The site on this DUF465 domain-containing protein from Acidobacteriota posed a mixed chemical problem. Its helices offered a few leucine, isoleucine and tyrosine side chains among many charged ones, most of them basic, so a binder had to cover the nonpolar patches without leaving nearby charges stranded. Structures and outcomes here were all computed, so every effect on binding is a prediction and none was measured.

Target sequence: MIKLSEEQVKEILYKENPEFKQLKDKHASFEARLQELLKKSRLSNEEELELHEIKKQKLILKDKMYQMIREYRETHKSE

Starting minibinder, 87 residues: QRIFYLNGYRIESKKLSDDNAYQLDYEYDDIGYSVEIFRDDGDWRVIVINLFTGKVSSYRYDDLSEVIDFLRDMFDFDDELLAEIFQ

Folding the sequences together gives this model.
Amino acid sequence: MIKLSEEQVKEILYKENPEFKQLKDKHASFEARLQELLKKSRLSNEEELELHEIKKQKLILKDKMYQMIREYRETHKSE
Amino acid sequence: QRIFYLNGYRIESKKLSDDNAYQLDYEYDDIGYSVEIFRDDGDWRVIVINLFTGKVSSYRYDDLSEVIDFLRDMFDFDDELLAEIFQ
């Protein structure tokens, strides 16, 4: 294989880059909390704000993780 | 032009050419992304603009299924929404 896939880069970064690992682990923690909130039939006003903030934080984390994935692929081209 | 709502977030989808180009605007309050998706020279290009920071990111994928995987992973779009966007 000449070109690294995004999934291969994610595996490499998770293993070798502590910052990426922290971003991915934090995203997983927010995902777990989101699933807890979504199981409820009714959310309080405070829980609605938390849900909104969780979705915002998950996007910020993904954006940064994809920036790291793209930068890794650019510096590790093997085409 | 199609408009979708996901838990208070507005997603506007526009097919710019037959199965070769799409524009997605993902907005709610101070959260926003502009996503342009188009076929370029046998591949797919995805241009993402973070409307908070103005950061522009460009991604290249071999096929549309990889683009769909990116959107699902990045934006938590579900399969029903993705099917509506790309049908």
């Amino acid at each position: 294989m000449i070109k690294l896939s995004e999934e291969q880069v994610k595996e490499i970064l998770y293993k070798e880059n502590p910052e990426f690992k922290q971003l991915k682990d934090k995203h997983a923690s927010f995902e777990a909390r989101l699933q807890e909130l979504l199981k409820k039939s009714r959310l309080s006003n405070e829980e609605e704000l938390e849900l909104h903030e969780i979705k915002k934080q998950k996007l910020i984390l993904k954006d940064k993780m994809y920036q790291m994935i793209r930068e890794y692929r650019e510096t590790h081209k093997s085409e | 032009q199609r408009i979708f709502y996901l838990n208070g977030y507005r997603i506007e989808s526009k097919k710019l050419s037959d199965d070769n180009a799409y524009q997605l605007d993902y907005e709610y309050d101070d959260i926003g992304y502009s996503v342009e998706i188009f076929r370029d020279d046998g591949d797919w290009r995805v241009i993402v603009i973070n409307l908070f920071t103005g950061k522009v990111s460009s991604y290249r994928y071999d096929d549309l299924s990889e683009v769909i995987d990116f959107l699902r992973d990045m934006f938590d779009f579900d399969d029903e929404l993705l099917a509506e966007i790309f049908q």

The starting design met the target with a sheet, its loops and a helix. Each variant was built on, and compared with, the best design up to that point, called the baseline. Swaps always refer to binder residues.

The first swap, S57D, replaced a serine on strand 6 that only grazed target R70. Predicted binding went down steeply. The variant had no reliable bound pose, so its contacts could not be read. An acid might have seemed a good partner for the arginine, but target D63 also lay nearby, and a negative charge may have been unwelcome at that spot.

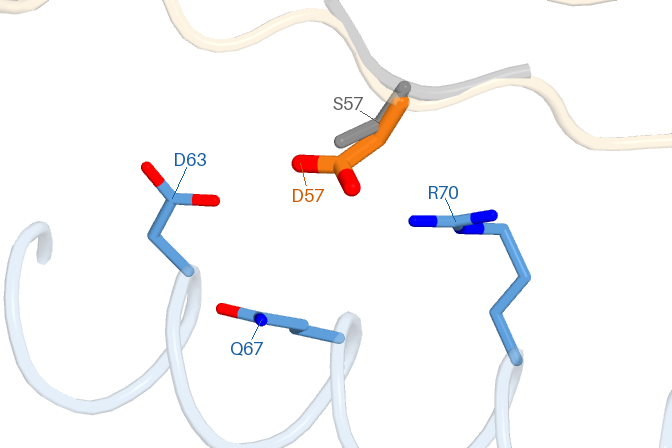
S57D overlaid on the baseline pose near target D63, Q67 and R70, with the old side chain in gray, the new one in orange and target residues in blue. Each close-up shows one of several predicted models, with close polar atoms joined by dashes; the text goes by what most predictions agree on, which may be fewer bonds.

R60A shortened an arginine on the same strand that had been in marginal contact with target R73. The mutant was expected to bind about as well as the baseline. The alanine made no lasting contact, and a hydrogen bond from binder K55 to target Q67 disappeared. Neither that bond nor the arginine appeared to contribute much, and the baseline stood.

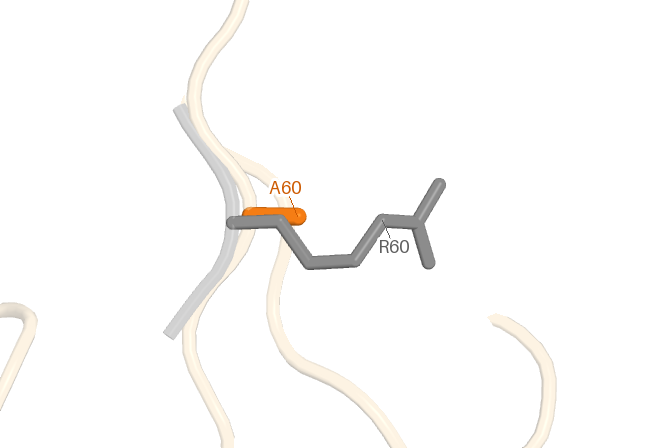
R60A, with no target residue close enough to be drawn.

F70K put a lysine in place of a phenylalanine on the binder's helix that rested against target Y66. The predicted outcome was a large loss of binding. No credible complex emerged. The swap traded an aromatic surface for a flexible, charged chain, which probably removed support for the target tyrosine and may also have disturbed the binder's own packing.

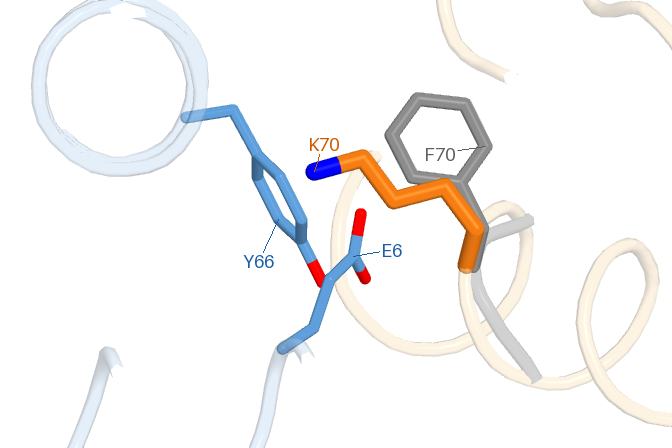
F70K overlaid on the baseline pose, with target E6 and Y66.

The next variant paired Y33E with F70L. Binder Y33, on strand 4, lay against target L59 and D63 and hydrogen-bonded to the latter, while binder F70 contacted target Y66. Together the swaps sharply decreased the computed affinity. The pose again could not be established. Glutamate would have placed an acid beside target D63, and leucine would have offered the target tyrosine less surface, but the damage could not be apportioned between them.

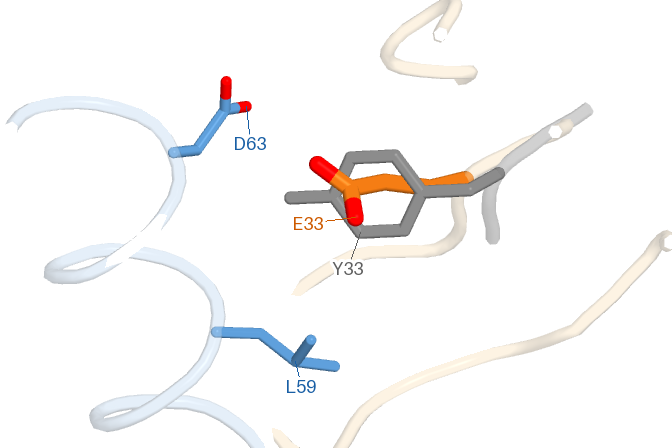
Y33E overlaid on the baseline pose, with target L59 and D63.

R60E reversed the charge of the arginine that skimmed target R73. In the model, the change seemed to help, and this variant became the baseline. The glutamate had no persistent partner, so direct contacts did not explain the gain. Since alanine had made no difference, removing the arginine was apparently not enough. A longer-range attraction to the basic surface around target R70 and R73 was one possibility.

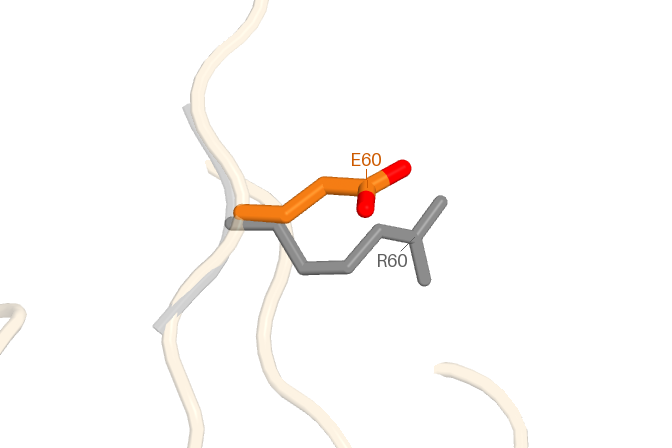
R60E, with no target residue within drawing range.

S57N introduced a neutral amide at the serine bordering target R70. Predicted binding stayed put. The asparagine hydrogen-bonded to that arginine, but an exposed bond of this kind may gain little over the bonds to water that it replaces, and the swap was not kept. Asparagine is close to aspartate in size, which suggested that charge had been the trouble with S57D.

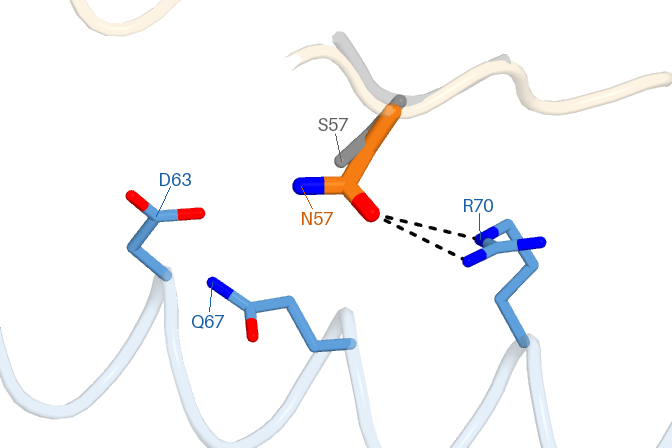
S57N beside target D63, Q67 and R70.

I31L exchanged isomers on strand 4, where the isoleucine contacted target K56 and I60. The mutant was predicted to bind more tightly than the baseline and replaced it. Leucine kept those contacts and also reached target L59. Its branch point lies one carbon farther from the backbone, which probably let the same nonpolar volume fit the patch more fully.

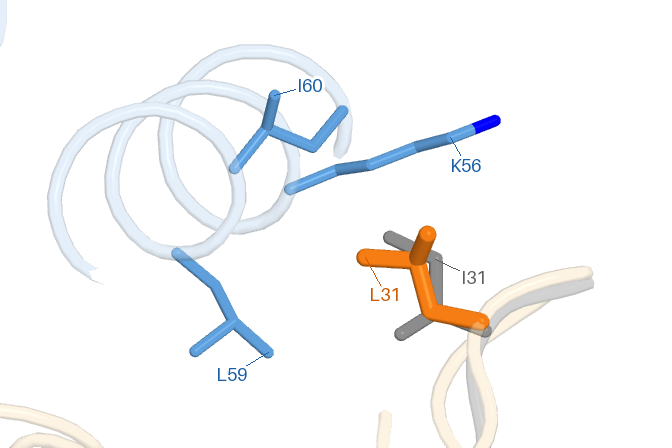
I31L with target K56, L59 and I60.

Y28W and Y33R were then introduced together. Binder Y28, on strand 3, hydrogen-bonded to the backbone of target H52 and leaned on target K55 and K56, while binder Y33 covered target L59 and bonded to target D63. The computed outcome was a severe loss of binding.

The tryptophan touched target H52 and K56 but lacked the backbone bond. The arginine formed a salt bridge with target D63 but no longer covered target L59. Binder N50 also lost its bond to target D63, and binder L31 its contact with target I60. The new ion pair apparently could not replace the combined packing and hydrogen bonding of the tyrosines, although neither swap was tested alone.

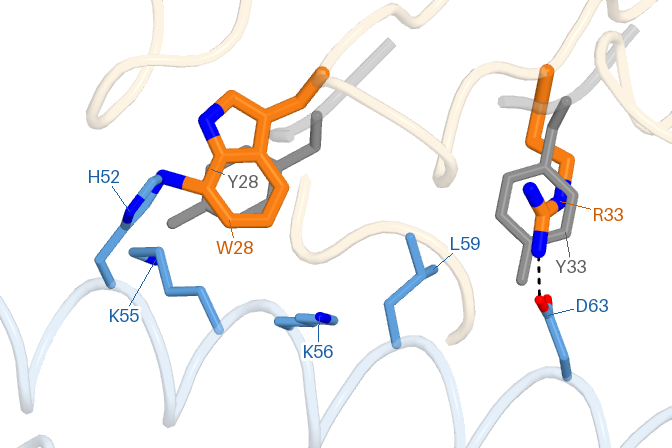
Y28W and Y33R with target H52, K55, K56, L59 and D63.

F75Y added a hydroxyl to a helix phenylalanine that sat against target L59. The change decreased the predicted affinity. The ring still met the leucine, and contacts even appeared from binder S57 to target R70 and from binder M74 to target K62. The contacts therefore gave no clear explanation, though the hydroxyl may have been costly to bury in nonpolar surroundings.

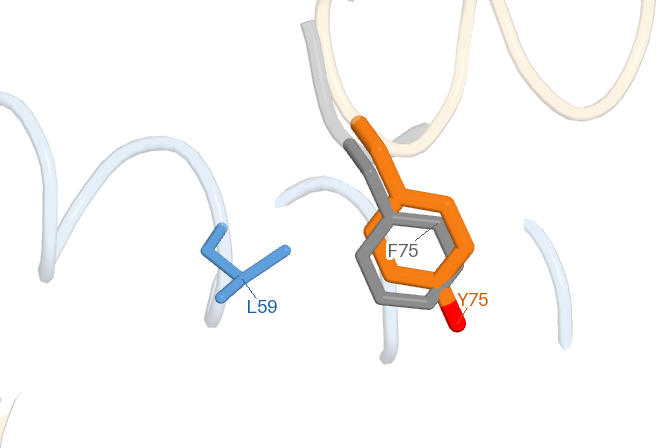
F75Y beside target L59.

S58P and Y59F altered adjacent residues on strand 6. The serine brushed target R70, and the tyrosine lay against target Y66 and R70. The pair seemed to help modelled binding, and both swaps were carried forward. Proline now packed against target R70, while phenylalanine retained the tyrosine's contacts. A stiffer backbone or a less polar surface could have been responsible, but neither swap could be credited separately.

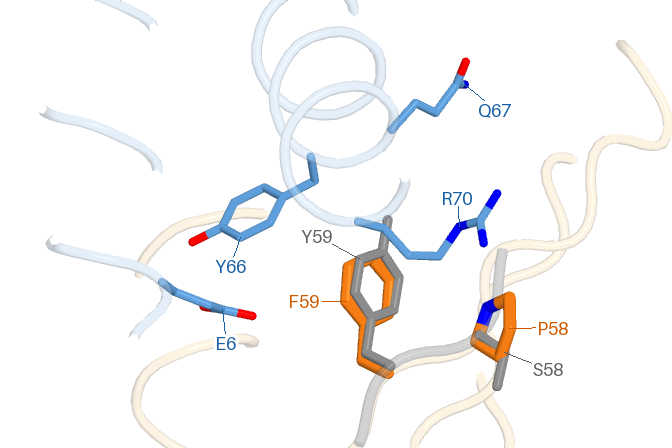
S58P and Y59F with target E6, Y66, Q67 and R70.

Y26W enlarged a strand 3 ring that contacted target L59. Predicted binding went down. Tryptophan still touched the leucine, but binder M74 lost its own contact there and gained one with target K62. The larger ring may have crowded a cluster that was already well filled.

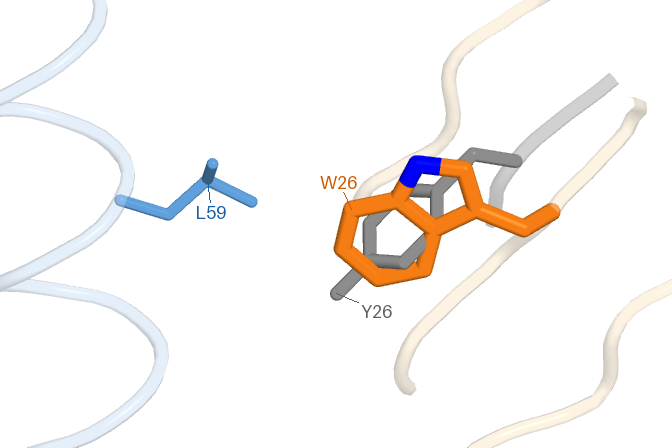
Y26W beside target L59.

D30K was combined with M74F. The loop aspartate formed a salt bridge with target K56, and the helix methionine spanned target L59, D63 and Y66. The mutant was expected to bind far more weakly than the baseline. The lysine found no steady partner, whereas the phenylalanine kept the methionine's contacts. Replacing an ion pair with like charges was a plausible cause, but a poor fit of the rigid ring could not be excluded.

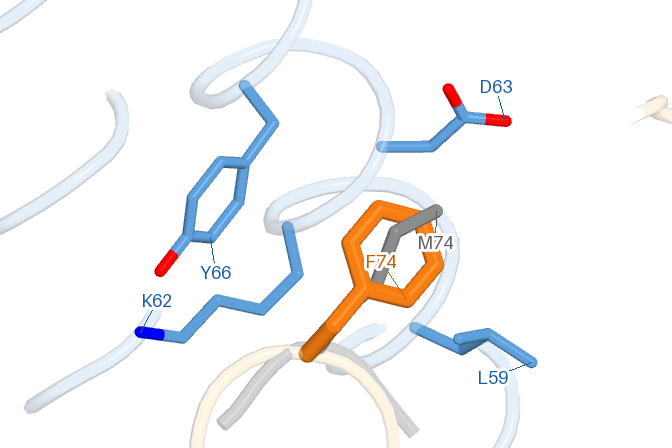
M74F with target L59, K62, D63 and Y66.

M74A, made alone, cut back that same methionine lying across target L59, D63 and Y66. The predicted outcome was a large loss of binding. Alanine reached only target Y66. Elsewhere, binder Y33 lost its hydrogen bond to target D63, binder L31 its contact with target I60, and binder D73 its packing against target Y66. The methionine probably filled a central space and helped hold its neighbors in register.

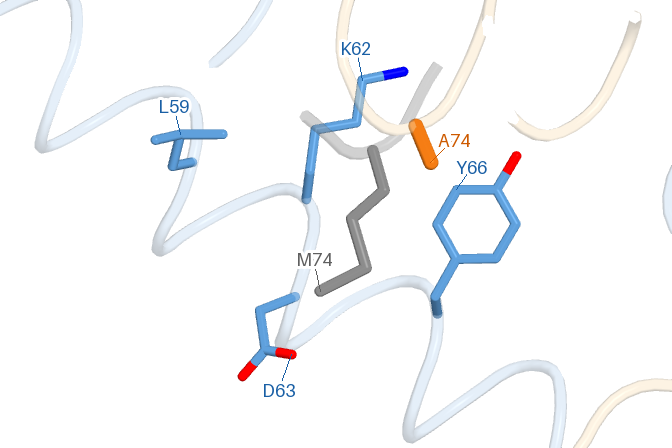
M74A with target L59, K62, D63 and Y66.

S57T added a methyl group to the serine, which in this baseline lightly touched target Q67 and R70. The change did not appreciably alter the computed affinity. Threonine packed against both residues, and the backbone of binder P58 gained a hydrogen bond to target R70. As with asparagine, added contact at this position brought no evident benefit, and the serine was retained.

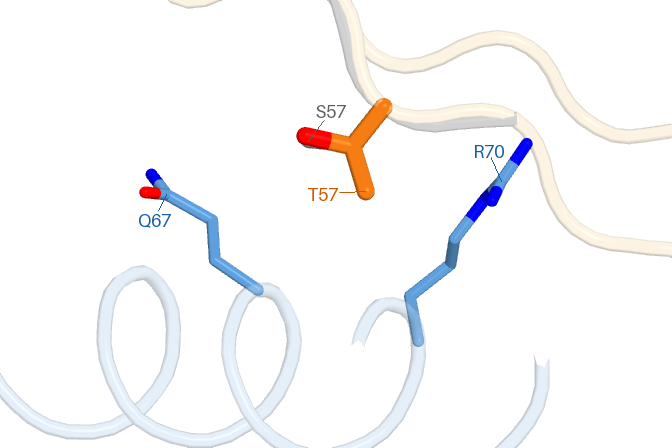
S57T with target Q67 and R70.

S57G removed the side chain that skirted target Q67 and R70. The change seemed to help predicted binding, and the variant became the baseline. Glycine itself scarcely touched target R70, but the backbone of binder V56 hydrogen-bonded to that arginine, and binder D29 settled against target K56. Binder P58 lost its packing on target R70, as did binder K55 on target Q67.

Threonine had also brought a backbone bond without any gain, so the bond alone was an unlikely explanation. Glycine may instead have given the strand room or flexibility to sit more favorably.

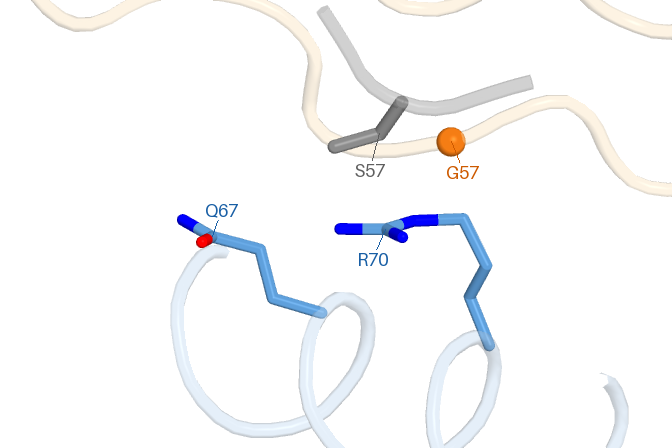
S57G with target Q67 and R70.

F52V reduced a loop phenylalanine that had no consistent contact with the target. Predicted binding remained about the same. Valine likewise made no contact, and although binder F59 lost its packing on target R70, the position appeared to matter little to the interface. The swap was not adopted.

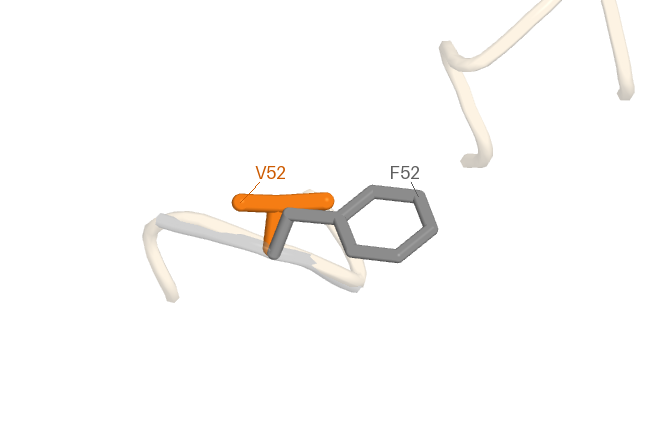
F52V, with no target residue near enough to be shown.

N7S shortened a loop asparagine at the fringe of target H52 and K55. The mutant was expected to bind much as the baseline did. Serine made the same glancing contacts, consistent with a peripheral position that accepted either small polar residue, and the baseline was unchanged.

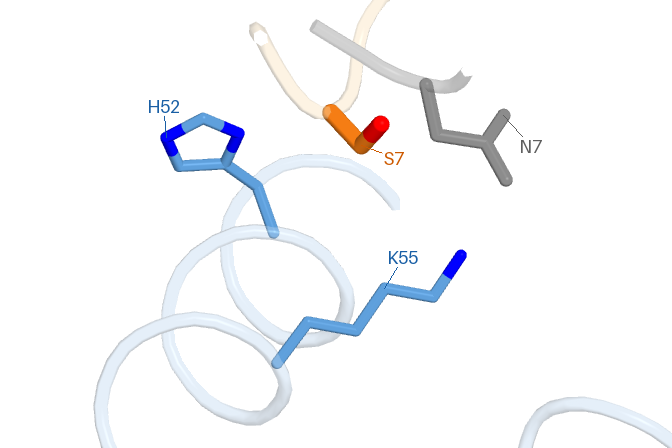
N7S near target H52 and K55, with the baseline binder overlaid on the variant's pose.

The best design overall carried I31L, S57G, S58P, Y59F and R60E. It was predicted to bind far better than the starting design, and its interface was modelled with confidence.

Final sequence: QRIFYLNGYRIESKKLSDDNAYQLDYEYDDLGYSVEIFRDDGDWRVIVINLFTGKVGPFEYDDLSEVIDFLRDMFDFDDELLAEIFQ

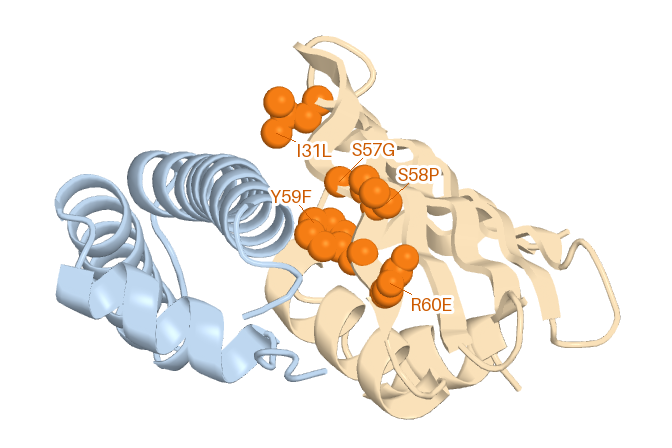
The final complex, with the target in pale blue, the binder in pale orange and side chains that differ from the start as orange spheres.

Overall, the predictions favored close nonpolar packing around target L59 and Y66. Binder Y26, L31, Y33, M74 and F75 surrounded the leucine, while binder V56, F59, F70 and M74 met the tyrosine. Leucine was preferred to isoleucine at binder position 31, methionine to alanine at 74, and phenylalanine to lysine at 70. Extra bulk at 26 and a hydroxyl at 75 were disfavored.

Polar contacts framed this core. Binder Y28 bonded to target H52, and binder Y33 and N50 to target D63. Binder D30 paired with target K56, binder D73 with target K10 and K62, and binder D76 with target K58. On strand 6, the predictions favored glycine at 57, proline and phenylalanine together at 58 and 59, and glutamate at 60. They argued against aspartate at 57 and, on the evidence of paired swaps only, against replacing the tyrosines at 28 and 33 or turning the acid at 30 into a base.